# Side-chain substitutions in a minibinder against a bacterial MEKHLA domain-containing protein

Target sequence: MVLKMEGPPFPTVAACLLDSYARRVGRELLHRSGDPLDDAQRLLAYEAIVLSHDAGVDPHFVYANSAAASLWRMSIEDMIGMASQLSAPSNARDDRARMLSDASRDGVLAGYNGERVASDGTRFWIMDATLWTVDGYSSGPGQAVVFSRWEPIDDV

Starting minibinder, 93 residues: SLSLAEIKKELAAKIEKLAKAVAKGEDTEAAADEIVDFLKKEPGLDELGERIIRRIVSRPRFQSSLSVDADRGDYSSPVNFLLTFVDLINAEQ

A model of the two together, with the target as the first chain:
Amino acid sequence: MVLKMEGPPFPTVAACLLDSYARRVGRELLHRSGDPLDDAQRLLAYEAIVLSHDAGVDPHFVYANSAAASLWRMSIEDMIGMASQLSAPSNARDDRARMLSDASRDGVLAGYNGERVASDGTRFWIMDATLWTVDGYSSGPGQAVVFSRWEPIDDV
Amino acid sequence: SLSLAEIKKELAAKIEKLAKAVAKGEDTEAAADEIVDFLKKEPGLDELGERIIRRIVSRPRFQSSLSVDADRGDYSSPVNFLLTFVDLINAEQ
Repeated sequence: MVLKMEGPPFPTVAACLLDSYARRVGRELLHRSGDPLDDAQRLLAYEAIVLSHDAGVDPHFVYANSAAASLWRMSIEDMIGMASQLSAPSNARDDRARMLSDASRDGVLAGYNGERVASDGTRFWIMDATLWTVDGYSSGPGQAVVFSRWEPIDDV
Repeated sequence: SLSLAEIKKELAAKIEKLAKAVAKGEDTEAAADEIVDFLKKEPGLDELGERIIRRIVSRPRFQSSLSVDADRGDYSSPVNFLLTFVDLINAEQ
């Protein structure tokens, strides 16, 4: 599908994510055709959750694929522009900030586990997530995350 | 034309107006329109970009996120987001 009207994921943003992943992680996240539009559609439909936010102390999402939107129970459009810290419950935000700091320092962080919260208040544990620095955002280096595993949390 | 610093300052003021309307539970349309109208001129948007940005600044999720910035008294993060996203939109042209 071509997302001409609704915005993300744009071919340019998808290319930033895929190129930065290959550079930082050292392998391709997914098999690319070489056609930017087709590769953007591949990332949009990719089975793992993919999110990215811009630079700064309180970054905002600039990308979410379909799997991410489904997990957070939000449209892709609703995720874009949300402060990324709101994807985690307040009790998990210090841990998340430490994770982001580590990922920023090293350019990549693998094996991350942490608590997140969907739009309906459902809490879940993301597992074995990989974070990488994204080049190409005008505000400075961003970050992205990919993961395939998560489990609901029975709340306390 | 405005410098980047002037653009950031103007945009921050408009975002603050939106954040105040959200916090008071008031109608947000006029404040959102000011943000869109500004970005149409600086740095510039075409018709598609205008529609995308209008949807973003009108979404409850973007608007509720502004409480974080209001608590800090610093709107640089949503300024940087909007300018970054405008650049990403324009790069698709």

The site included a nonpolar patch formed by the target's Phe10, Val62 and Ile80, bordered by Pro11 to Val13 and the Tyr137 to Ser139 loop. Binder helix 5 lay across this region, while helix 4 ran past target Gly81 to Ala83. The target's acidic Asp58, Glu77 and Asp78 lay at the edges.

Everything said here about structures and binding comes from computed predictions, not measurements. Each design was made from the best one so far, called the template, and compared with it.

1. V68L was predicted to be advantageous. In binder helix 4, valine had only grazed target Asp58, Gln85 and Leu86, whereas leucine packed against the last two, probably because it reaches one carbon further. Binder Arg72 also gained a salt bridge to target Asp58, although binder Ala91 left target Thr12. This design became the template.

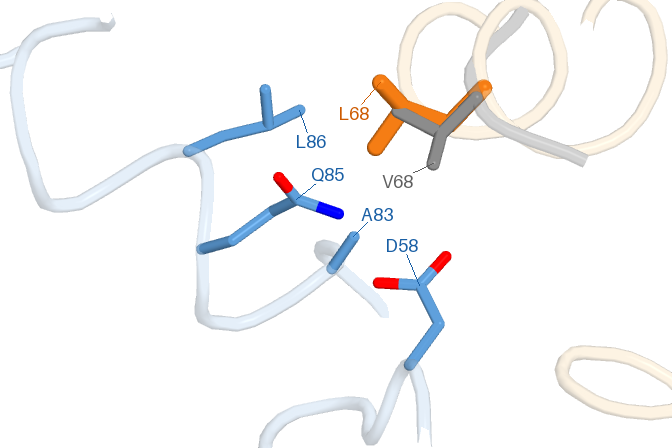
V68L near target Asp58, Gln85 and Leu86, with the old side chain gray, the new one orange and target residues blue. Only one of the repeated predictions is pictured each time, with dashes for its possible hydrogen bonds; the text goes by what most predictions agree on, which may be fewer bonds.

2. With T84S, the binder was predicted to bind more weakly. Threonine in helix 5 had rested on target Tyr137 and hydrogen-bonded to Ser139. Serine touched only Ser139, without those bonds, which suggests that threonine's methyl group both packed and oriented the hydroxyl. Thr84 stayed.

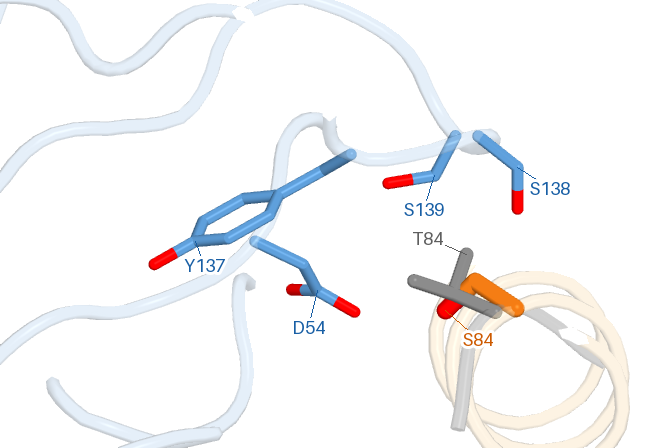
T84S beside target Tyr137, Ser138 and Ser139.

3. F81M+E92D, both in helix 5, was predicted to bind more tightly. Methionine kept phenylalanine's contacts with target His60, Val62, Ile80 and Gly81 and added a backbone hydrogen bond to Asp54. The shorter aspartate stopped packing on target Thr12 but still hydrogen-bonded to it and touched Phe10 and Pro11. Binder Ile56 and Ala91 also met target Ile80 and Thr12, respectively. This comparison could not divide the credit, and both substitutions entered the template.

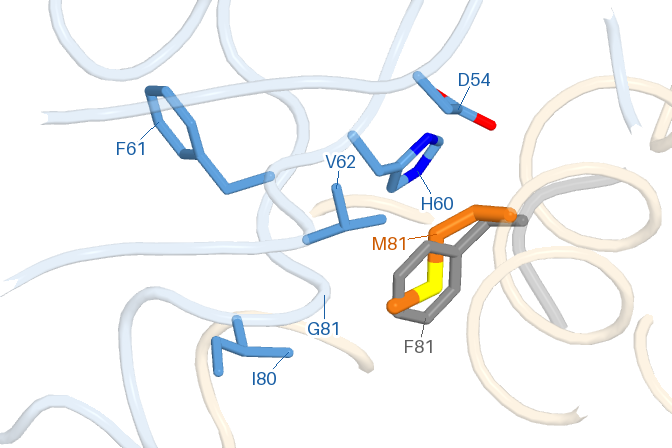
F81M among target Asp54, His60, Val62, Ile80 and Gly81.

4. F85M was predicted to be tolerated. Methionine in helix 5 still covered target Val62 and Ile80 but lost the ring's contact with Phe10. A flexible nonpolar chain was apparently enough here, but with no gain, the template kept phenylalanine.

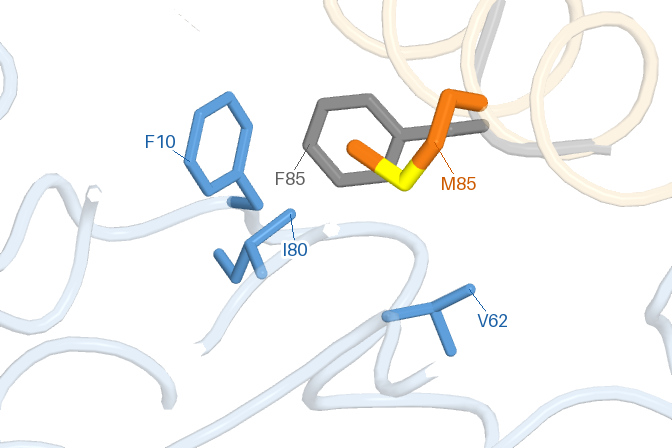
F85M facing target Phe10, Val62 and Ile80.

5. R61L was predicted to be severely damaging and was dropped. Arginine in helix 4 had lain against target Asp78, Met82 and Ser119, while leucine reached only Met74. Binder Phe62 and Ser65 also lost their hold on target Gly81 and Ala83, so the branched nonpolar side chain may have displaced this part of the helix.

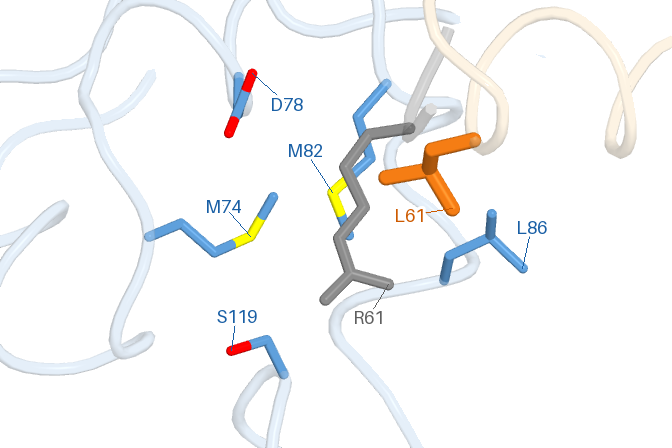
R61L near target Met74, Asp78, Met82 and Ser119.

6. R61S was predicted to be advantageous. Serine kept the contact with target Met82 and formed a hydrogen bond to the backbone of Asp78, with no losses elsewhere. A small polar group seemed to suit this spot better than either long arginine or nonpolar leucine. The design became the new template.

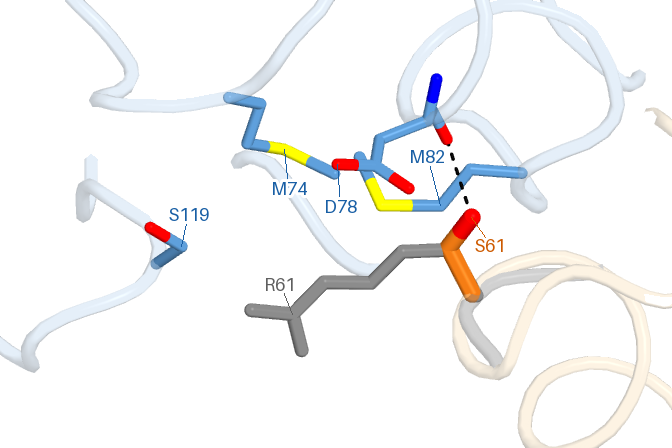
R61S near target Met74, Asp78, Met82 and Ser119.

7. R55K+S77A left predicted binding about the same. In helix 3, lysine lost arginine's salt bridge to target Glu77. In helix 5, alanine still touched target Asp58 but could not make serine's hydrogen bond to its backbone. Neither polar link appeared essential, though the substitutions were only tested together. Neither was kept.

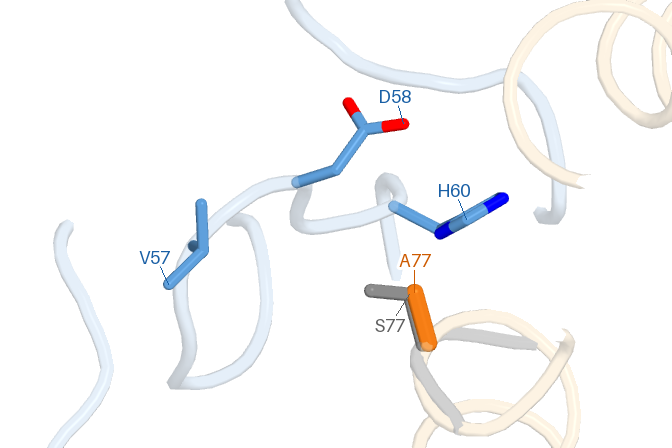
S77A beside target Val57, Asp58 and His60.

8. L88T was predicted to be highly damaging and was discarded. Leucine in helix 5 had packed against target Val13 and Tyr137, and a shorter, polar threonine probably could not fill that space. No reliable bound arrangement emerged, so its contacts could not be assessed.

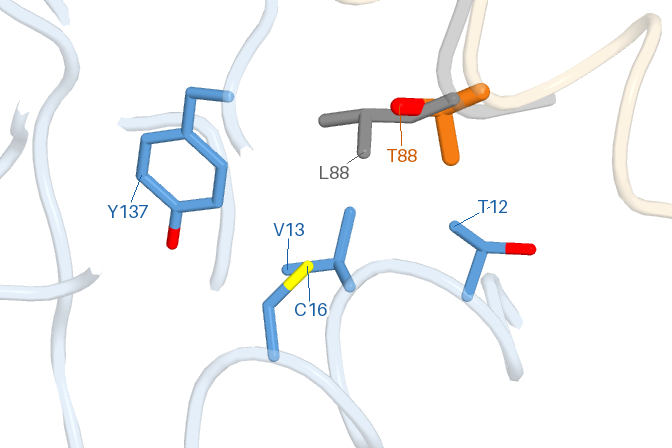
L88T near target Thr12, Val13 and Tyr137.

9. D92E was predicted to bind much more weakly. Near the end of helix 5, glutamate kept the hydrogen bonds to target Thr12 but traded Phe10 for packing on Pro9 and Thr12. Binder Ile89 also lost target Phe10. With the charge unchanged, the extra length was the likely problem. Aspartate stayed, and this reversal suggested that it had contributed to design 3.

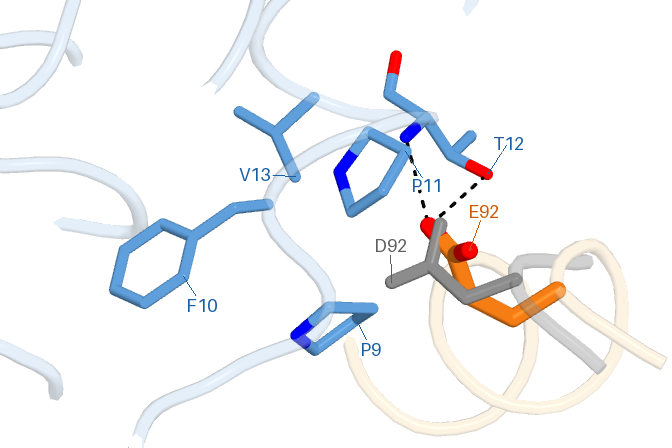
D92E beside target Pro9 to Val13.

10. For F62H, the prediction was severe damage, and the template was unchanged. Phenylalanine in helix 4 had lain on target Gly81, where the lack of a side chain lets a ring approach the backbone. Histidine is smaller and more polar and may have covered that surface poorly, but the complex was too uncertain to show how.

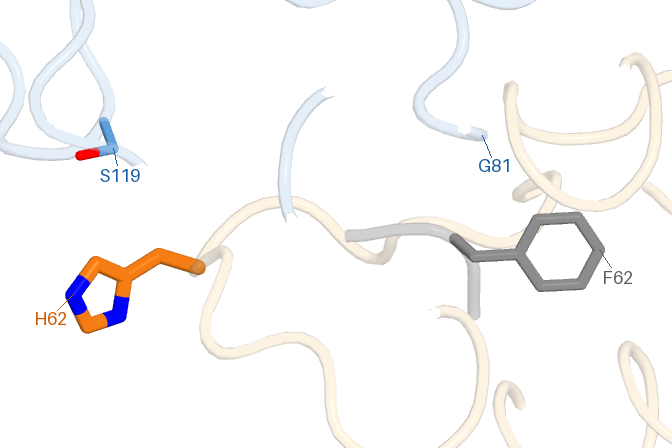
F62H overlaid on the template's pose, near target Gly81 and Ser119.

11. I56L was predicted to be tolerated but was not adopted. Isoleucine in helix 3 had packed on target Ile80, whereas leucine only brushed Ile80 and Gly81. A new salt bridge between binder Arg59 and target Glu77 may have offset the looser fit.

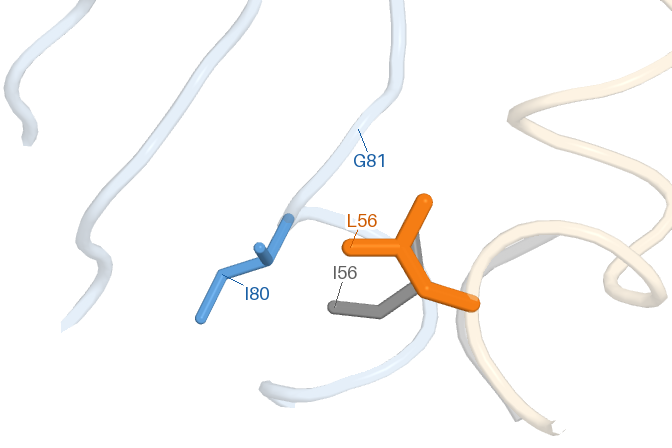
I56L next to target Ile80 and Gly81.

12. D92S was predicted to be damaging and was set aside. Serine touched only target Pro8, giving up the packing on Phe10 and Pro11 and the hydrogen bonds to Thr12. Binder Met81 also left target Ile80. A hydroxyl apparently could not stand in for the carboxylate.

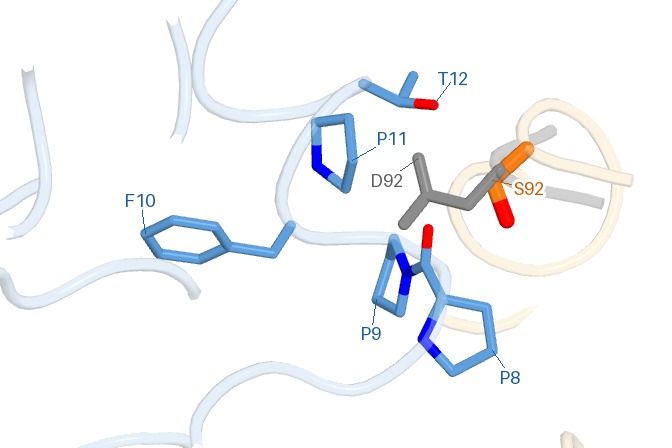
D92S near target Pro8 to Thr12.

13. R59K made little difference to predicted binding. From the loop before helix 4, lysine kept the salt bridge to target Asp78 and also packed against it. Either positive side chain seemed to serve, and the template retained arginine.

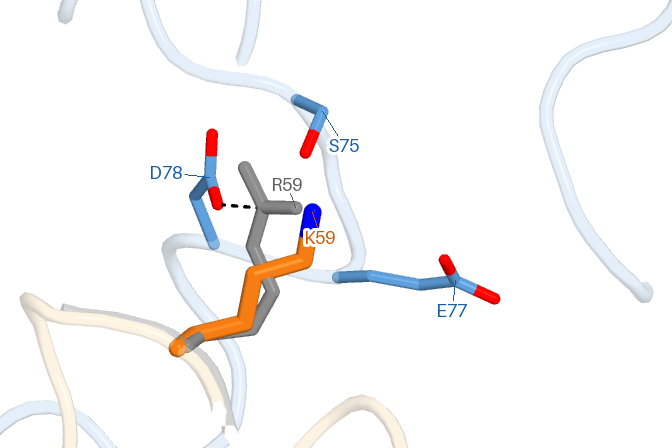
R59K facing target Ser75, Glu77 and Asp78.

14. With L68Y, the binder was predicted to bind far more weakly. Tyrosine lost leucine's packing on target Gln85 and Leu86 and merely skimmed Asp58 and Gln85. Valine had seemed too short here, and the rigid ring was probably too large or the wrong shape. Leucine stayed.

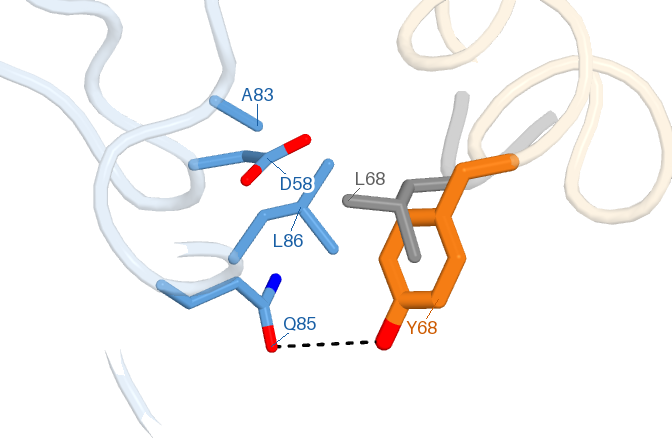
L68Y near target Asp58, Gln85 and Leu86.

15. F85Q+D92E was predicted to be strongly damaging and was not carried forward. Polar glutamine made only marginal contact with target Val62 and Ile80, and neither new side chain reached Phe10. Binder Leu88 also lost target Tyr137. Because D92E alone had a large predicted cost, the effect of glutamine remained unknown.

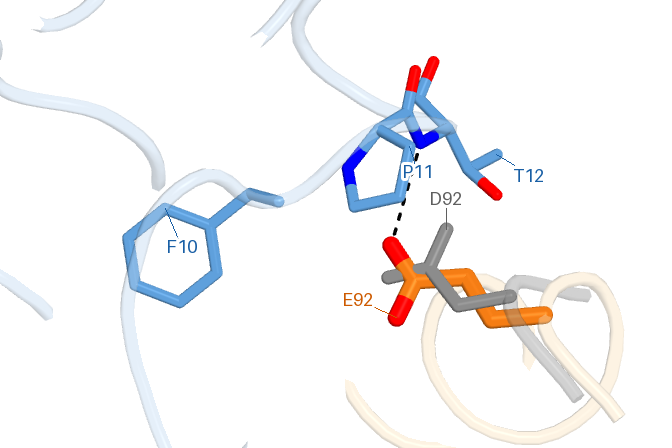
D92E beside target Phe10, Pro11 and Thr12.

16. I89L was predicted to be tolerated. In helix 5, leucine packed on target Phe10 just as isoleucine had, so the position of the branch seemed unimportant. The template was unchanged.

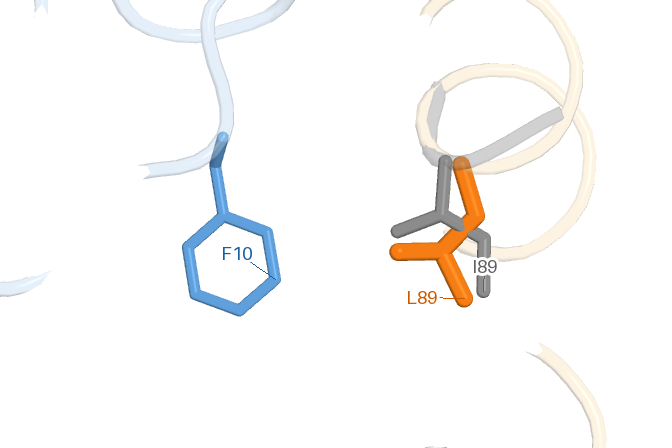
I89L against target Phe10.

17. A91G was predicted to be neutral and was not kept. Removing the methyl group near the end of helix 5 ended its packing on target Thr12, and binder Asp87 lost its hydrogen bond to target Ser138. New backbone hydrogen bonds from binder residues 88, 91 and 92 to that threonine may have compensated.

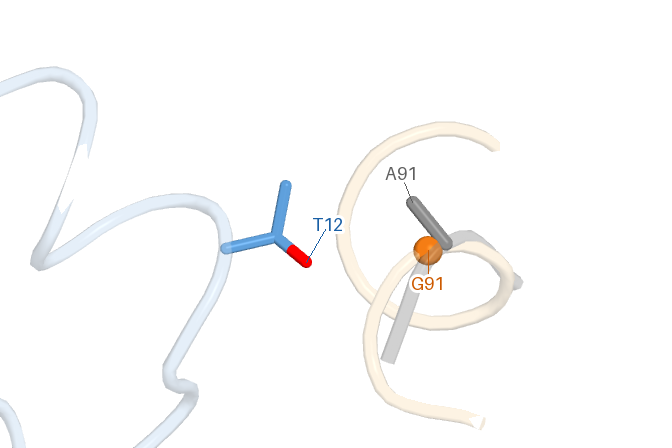
A91G next to target Thr12.

18. D92A was predicted to bind much more weakly and was rejected. Alanine cannot hydrogen-bond through its side chain and scarcely reached target Thr12. Binder Phe85 and Ile89 also shifted from target Phe10 to Pro9, suggesting that aspartate helped position the helix end. The contacts did not clearly explain why serine had cost less than both alanine and glutamate.

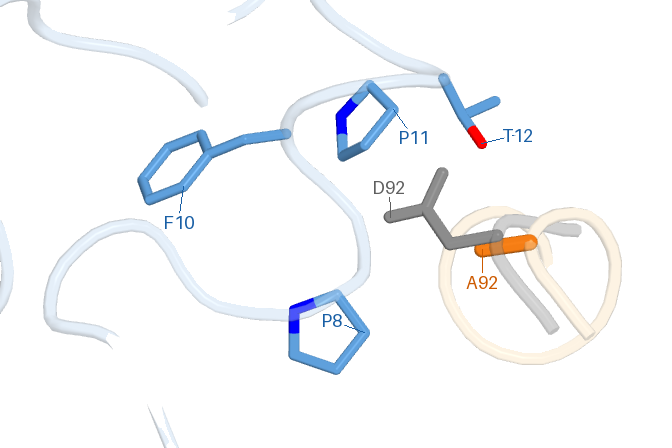
D92A near target Pro8, Phe10, Pro11 and Thr12.

The best overall was design 6, carrying V68L+F81M+E92D+R61S. Its interface was modelled with confidence, and it was predicted to bind much more tightly than the starting minibinder.

Final sequence: SLSLAEIKKELAAKIEKLAKAVAKGEDTEAAADEIVDFLKKEPGLDELGERIIRRIVSRPSFQSSLSLDADRGDYSSPVNMLLTFVDLINADQ

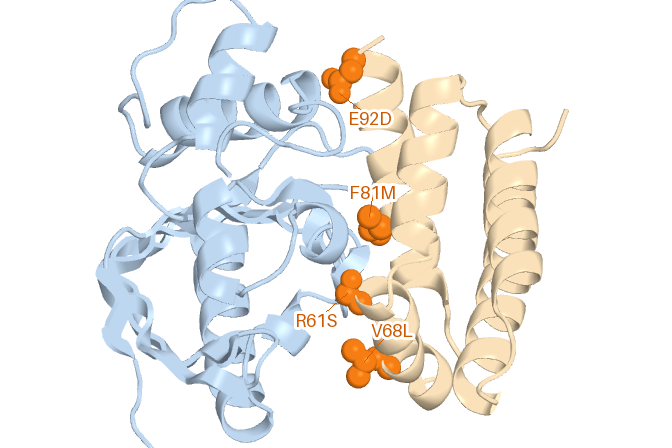
The final complex, with the target pale blue, the binder pale orange and side chains that differ from the start shown as orange spheres.

Along binder helix 5, the predictions favored nonpolar side chains held between precisely sized polar ones. Leu88 suited target Val13 and Tyr137, Thr84 suited the Tyr137 to Ser139 loop, and Asp92 suited Phe10 to Thr12 better than any alternative tried. The target's nonpolar patch was more accommodating, accepting phenylalanine or methionine at binder position 85 and isoleucine or leucine at 89. Methionine fitted at 81, though its own contribution was never isolated.

Along binder helix 4, the predictions favored a small hydrogen-bonding serine at 61 by the target's Asp78 backbone, a phenylalanine at 62 over target Gly81, and a medium-sized leucine at 68 against target Gln85 and Leu86. Binder positions 55, 56, 59, 77 and 91 allowed the modest changes tried.

The predictions argued against leucine at binder position 61, histidine at 62, tyrosine at 68, serine at 84, threonine at 88, and any lengthening or trimming of Asp92. At these positions, even keeping the charge or the hydroxyl was not enough where that was tested, so side-chain size and shape appeared to matter alongside chemistry.